Student: The target is a putative lumazine-binding protein from Endozoicomonadaceae.

Target sequence: MSELASIEQLTTDYFRSLHEGDLETIRRLYHPACMLMCGDGRDINTMTMAQYLEVVSERVPPKEAGQPLFGSVVSIDLAGSETAMVKVNSAVQPRFFEDYLTLAKEAGAWKIVAKVYRVISS

Starting minibinder: SDEEIRRHPRRFIREARSIAKKARDIAESGEFTEDAVRQVVLRARNLLRNIRSFMESYGLDEGELAALLLEALR

Here is the predicted structure of the unmutated complex.
Amino acid sequence: MSELASIEQLTTDYFRSLHEGDLETIRRLYHPACMLMCGDGRDINTMTMAQYLEVVSERVPPKEAGQPLFGSVVSIDLAGSETAMVKVNSAVQPRFFEDYLTLAKEAGAWKIVAKVYRVISS
Amino acid sequence: SDEEIRRHPRRFIREARSIAKKARDIAESGEFTEDAVRQVVLRARNLLRNIRSFMESYGLDEGELAALLLEALR
Repeated sequence: MSELASIEQLTTDYFRSLHEGDLETIRRLYHPACMLMCGDGRDINTMTMAQYLEVVSERVPPKEAGQPLFGSVVSIDLAGSETAMVKVNSAVQPRFFEDYLTLAKEAGAWKIVAKVYRVISS
Repeated sequence: SDEEIRRHPRRFIREARSIAKKARDIAESGEFTEDAVRQVVLRARNLLRNIRSFMESYGLDEGELAALLLEALR
């Protein structure tokens, strides 16, 4: 499987895990040291993986809430075979997101090592 | 709500326009690399999946979807 095809599969799993609130998939896709950061032009809000997993565990999954699955890959930028940046759009109603996912390979598996995102105003 | 159901068709239109622009850029440049074509195909597949999920979530048929898309184009 090419690196591009592997990353495409990661994004499919990413959108599904968000939609389903699938903590096991999230733990598999994200590196434990991953930080999530959201900037709104005034502050940068941060979450560790432990904090993110808690947020997901405490909410009703979008699928159970009857929300449509929404996810689009905007671009995949490979730097060699072991580093990449992926821009995606995702949604958890009522919010839409633009996400930059920084990826690195660990023992042959692509991992999300940073997620920097913004909430799209309507 | 009526406001929530209308937000997704707007996003579908934006994505469709973006895909079309990318495809046109590839055609005009003449650079038909496997990576460039695969990414356009991926984006198109994602858009179709999003549309199907939207129709299922709101119980829409194709005519109702078309009406919402026409509204978003205005």

Tutor: All structures and binding effects here are computed predictions, not laboratory measurements.

Student: What does the binder mutation R11W do?

Tutor: Computed binding stays about level. In helix 1, arginine lies against target F70, F96 and I120. Tryptophan keeps F70 and trades the others for S72, whose hydrogen bond shifts from binder N50 to E15. Gains and losses may cancel. The starting design remains the parent sequence, on which the next step builds.

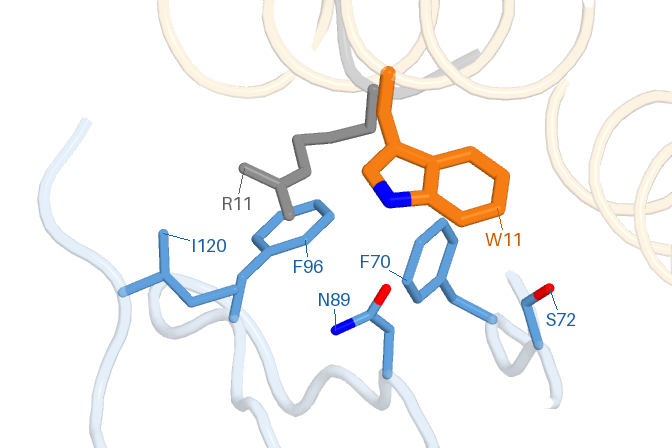
R11W near target F70, S72, F96 and I120, with the old side chain gray, the new orange and target residues blue. Here and below, any dashes link polar atoms that lie close in one sampled model; only those that persist from model to model count as bonds in the text.

Student: And R38I/N50D/S53W, in helix 2?

Tutor: It comes out far behind in the prediction, with no reliable placement. Binder R38 had a salt bridge to target E8, while N50 and S53 hydrogen-bonded to the target backbone at G71 and L69. Isoleucine lacks the charge, aspartate cannot donate hydrogen bonds, and tryptophan is bulky; any could be responsible.

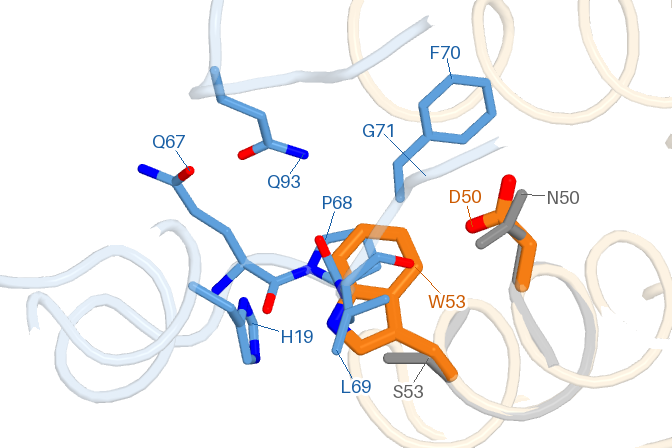
S53W and N50D overlaid on the earlier pose, near target L69, F70 and G71.

Student: What about E15D/R45P?

Tutor: Computed binding drops sharply, and the pose becomes uncertain. Binder E15 only grazed target S72, and R45 had no lasting partner, so contacts explain little. Proline may disrupt helix 2.

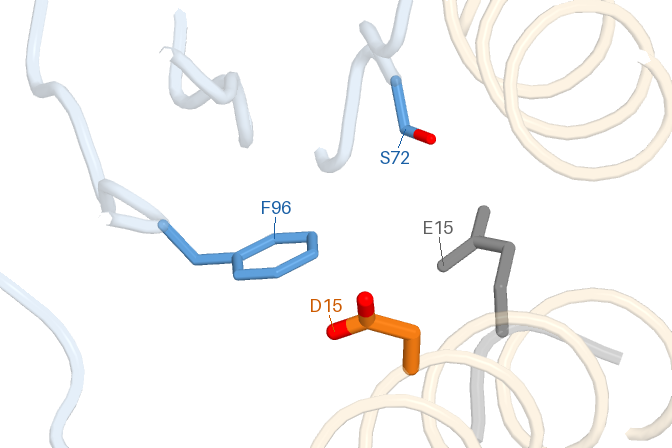
E15D overlaid on the earlier pose, near target S72 and F96.

Student: How does H8Y/F12M fare?

Tutor: It outperforms in silico and becomes the parent sequence. Tyrosine keeps histidine's place against target P68, F70 and F96, adding a hydrogen bond to Q93. Methionine, like phenylalanine, touches target F70, and binder R7 gains a bond to the target's I120 backbone. Tyrosine's longer polar reach plausibly helps, but neither mutation is isolated.

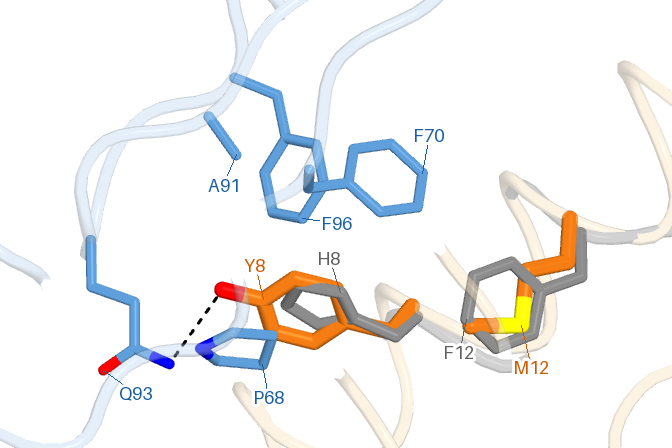
H8Y and F12M beside target P68, F70, Q93 and F96.

Student: What happens with R7M/R49D?

Tutor: It is predicted to impair binding. Methionine still touches target F96 but loses S122 and the hydrogen bonds to the P94 and I120 backbones. Aspartate gives up binder R49's contact with target L69 and its bond to the G71 backbone. Losing both long hydrogen-bond donors may be the cost.

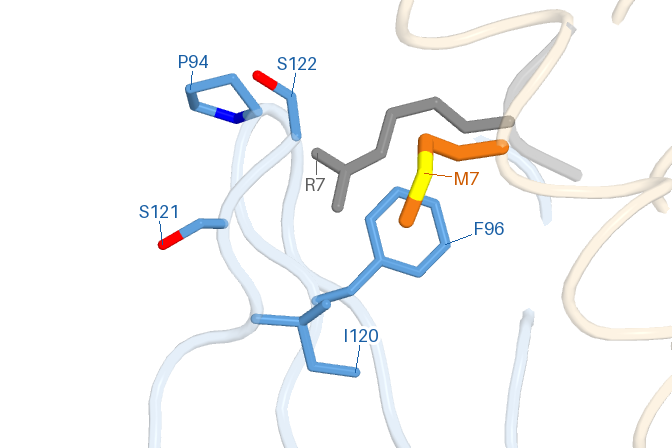
R7M near target P94, F96, I120 and S122.

Student: And R38L/S57I?

Tutor: This step is computed to be strongly unfavorable, and the binder sits differently. Position 38 leaves target L4 and the E8 salt bridge for I120, while position 57 loses target P68. The original polar residues may help set the orientation.

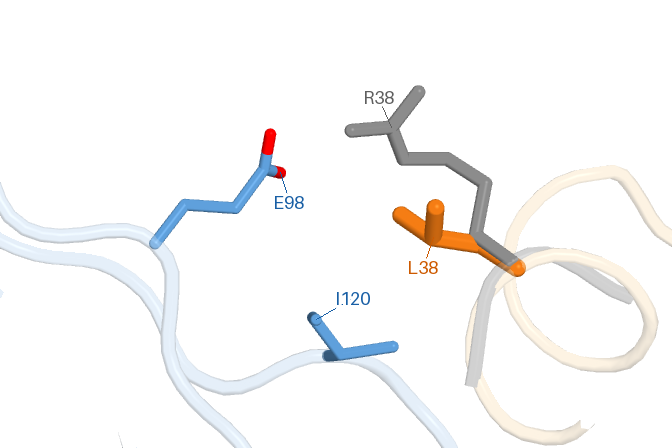
R38L near target E98 and I120, with the old binder overlaid on the new pose.

Student: What does Y8K/S57Q give?

Tutor: It underperforms badly in silico, without a dependable pose. Binder Y8 nestled against target P68, F70 and F96, a patch that probably suits a ring better than charged lysine. Glutamine might also crowd target P68, where serine fitted.

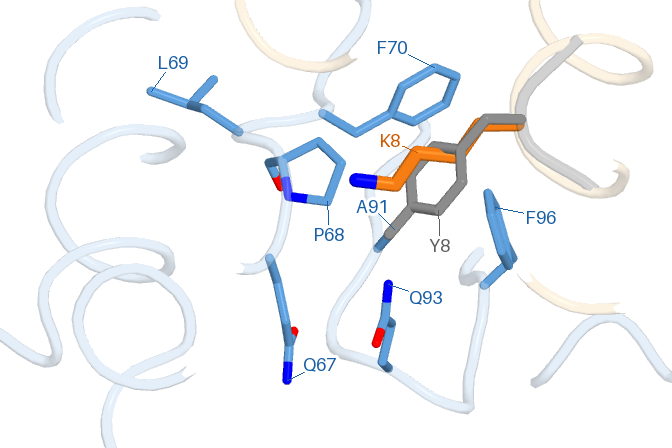
Y8K overlaid on the earlier pose, near target P68, F70, Q93 and F96.

Student: How about R7N/D35N/S57K?

Tutor: Computed binding falls steeply, and the binder's placement is unresolved. Asparagine may be too short for binder R7's bonds to the target backbone. The other mutations alter charge beside target L4 and P68, so the blame cannot be divided.

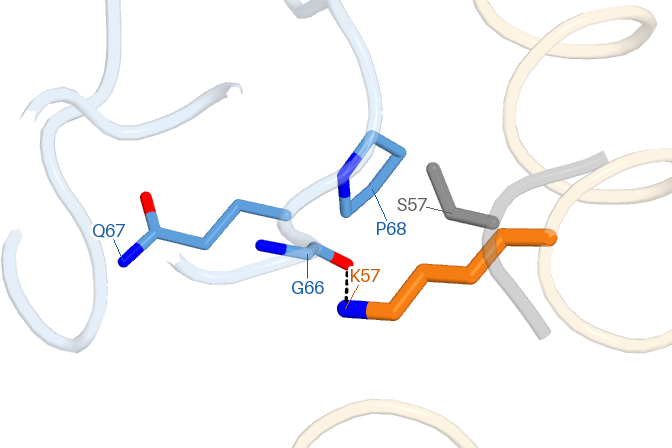
S57K beside target G66, Q67 and P68.

Student: And L42K alone?

Tutor: It is predicted to impair binding severely, leaving no trustworthy pose. Leucine rested against target E8 and V73. Although lysine could in principle pair with that glutamate, the spot appears to need nonpolar packing.

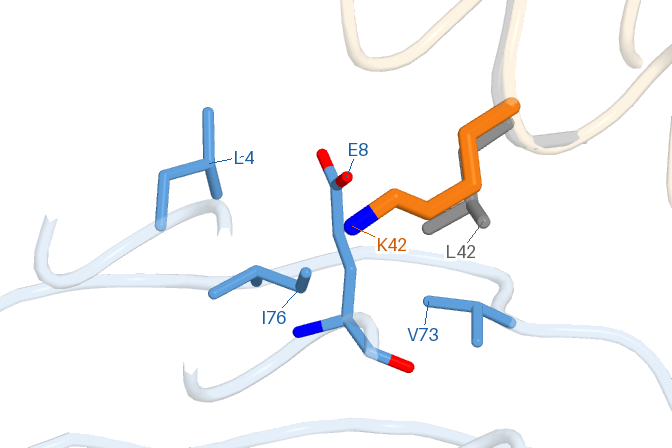
L42K overlaid on the earlier pose, near target L4, E8, V73 and I76.

Student: What does E4I do?

Tutor: Computed binding goes up, and the mutation joins the parent sequence. Early in helix 1, glutamate touched only target Q93; isoleucine also reaches P94, whose nonpolar ring probably suits it. Binder R11 gains contact with target I120, while binder R7 loses its bond to the target's P94 backbone.

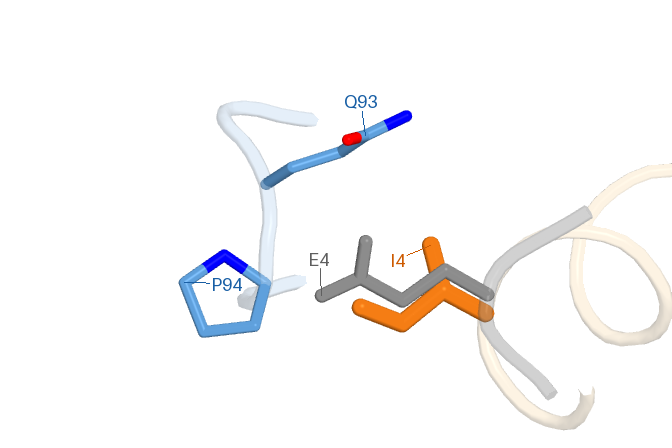
E4I beside target Q93 and P94.

Student: And R11L?

Tutor: It comes out far behind in the prediction. Leucine retains target F70 and F96 but loses I120. Other contacts rearrange: binder Y8 swaps its bond to target Q93 for the L69 backbone, and binder S57 loses its bond to target Q67. Tryptophan also lost I120 yet was tolerated, so leucine may simply be too small.

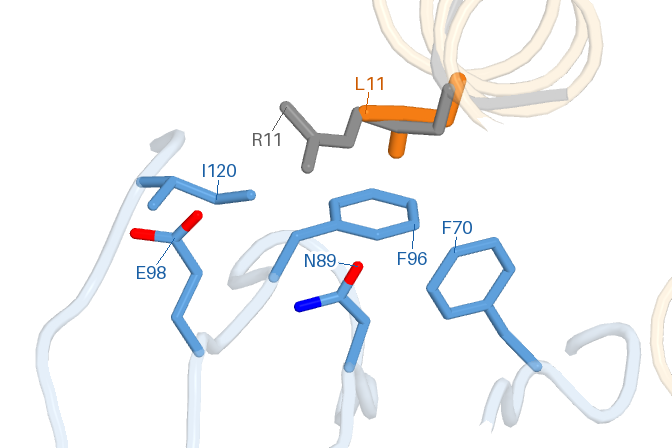
R11L near target F70, F96 and I120.

Student: What about D35M/N46Q/N50G?

Tutor: The combination is computed to be highly unfavorable, with no settled pose. Binder D35 touched target L4, and the asparagines lay along the target's F70 to S72 strand. Glycine removes side-chain hydrogen bonds and may loosen helix 2, though the other mutations could contribute.

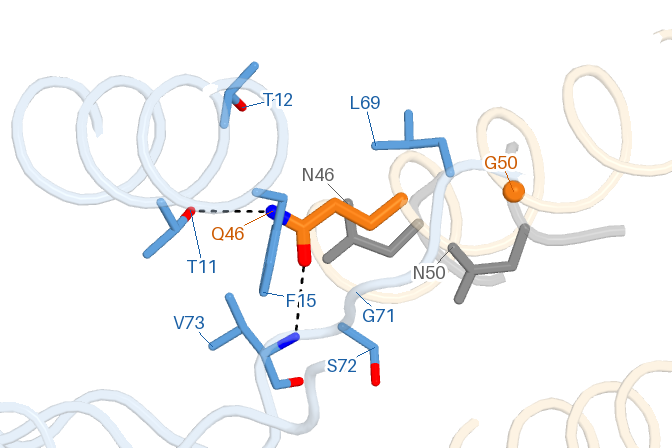
N46Q and N50G near target G71, S72 and V73.

Student: How does R38K/R43T/F54Q fare?

Tutor: It underperforms heavily in silico, and its docking is uncertain. Lysine keeps the charge facing target E8 but shortens the reach. Threonine may miss the target's V73 backbone, which binder R43 bonded to, and glutamine removes a ring from target P68. Their effects cannot be separated.

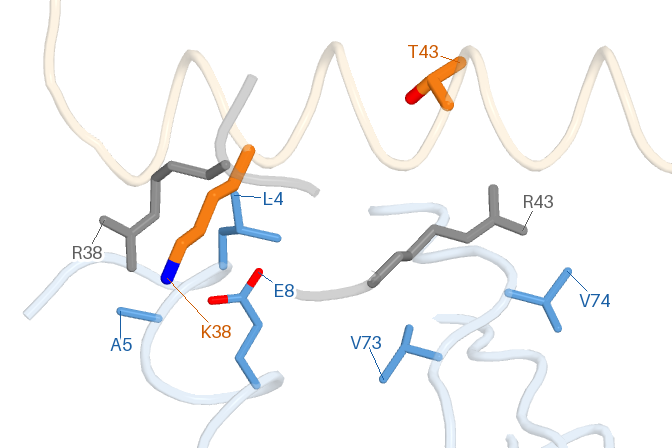
R38K and R43T near target L4, E8, V73 and V74.

Student: And L48A?

Tutor: Predicted binding is essentially unchanged, and the parent sequence stays. Neither side chain consistently meets the target, which may explain the tolerance, although binder R43 loses its bond to the target's V73 backbone.

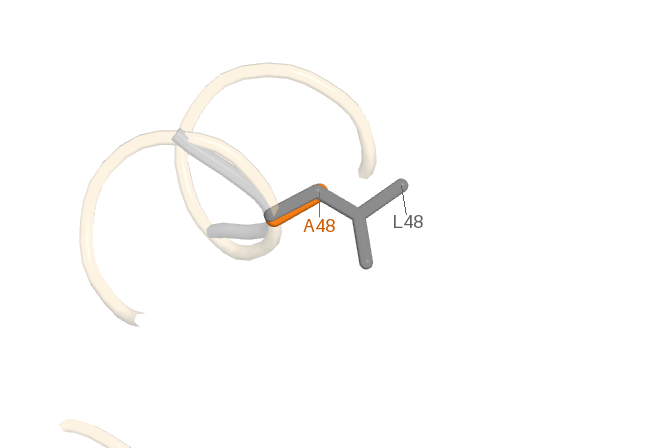
L48A, with no target residue close enough to draw.

Student: What happens with R7Q/E15D/S18R?

Tutor: It is predicted to improve binding and becomes the parent sequence. Glutamine keeps target F96 but releases I120 and S122. Aspartate hydrogen-bonds to target S72, which glutamate only brushed. Arginine, where serine had no steady partner, lies against target V74 and bonds to N89.

Binder R14 also gains a bond to target N89, and binder R43 to the target's V74 backbone, while some contacts go, including binder M12's with target F70. Wider polar contact across the strands may outweigh the losses, but no single mutation earns the credit. E15D's presence here suggests that R45P caused the earlier setback.

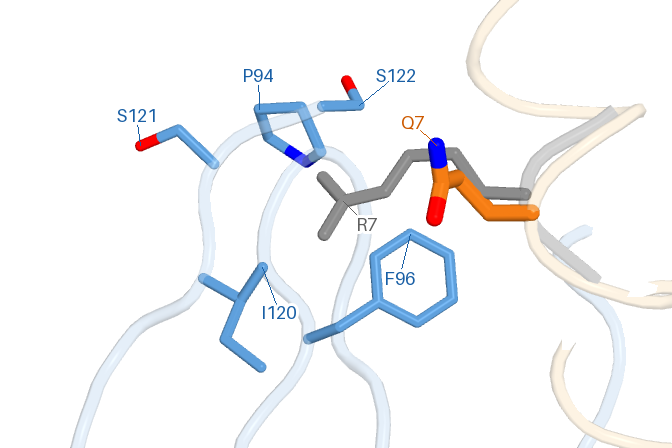
R7Q near target F96, I120 and S122.

Student: And L42I/N50H/Y58H?

Tutor: Computed binding goes far down, with no convincing pose. Isoleucine changes the shape against target V73, histidine may not reproduce binder N50's bonds to target G71 and S72, and the smaller ring at 58 may miss target Q93. Any of these could matter.

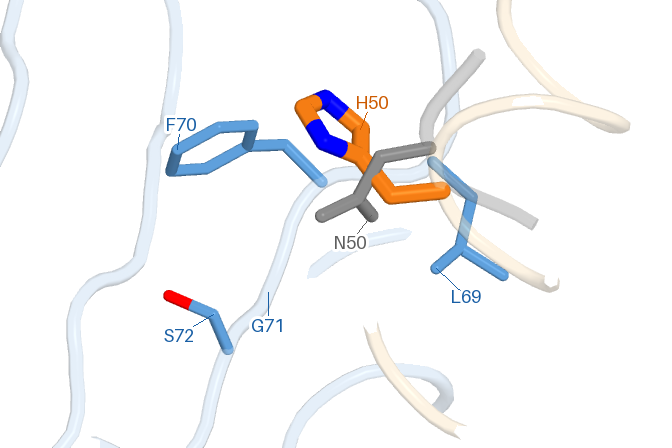
N50H near target L69, F70, G71 and S72.

Student: Which design is best overall?

Tutor: The one carrying E4I/R7Q/H8Y/F12M/E15D/S18R. It comes out far ahead of the start in the prediction, with a confidently modelled interface.

Final sequence: SDEIIRQYPRRMIRDARRIAKKARDIAESGEFTEDAVRQVVLRARNLLRNIRSFMESYGLDEGELAALLLEALR

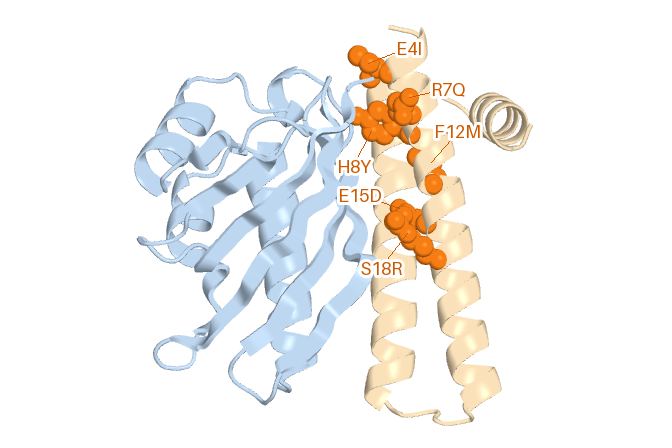
The final complex, with the target pale blue, the binder pale orange and mutated side chains as orange spheres.

Student: What does this target want from a binder?

Tutor: In helix 1, the predictions favor nonpolar I4 against target P94, aromatic Y8 against target P68, F70 and F96 with a bond to Q93, and a large residue at 11. They also favor the combination in which binder D15 bonds to target S72, and binder R14 and R18 to target N89.

In helix 2, they favor keeping nonpolar L42 against target V73. Grouped mutations also support binder R38 opposite target E8, hydrogen bonders at 43, 46, 49, 50, 53 and 57 along the target backbone from Q67 to V74, and rings at 54 and 58 against target P68.

They argue against lysine at 42 and leucine at 11 and, less directly, against proline within helix 2, replacing N50, or enlarging the serines at 53 and 57.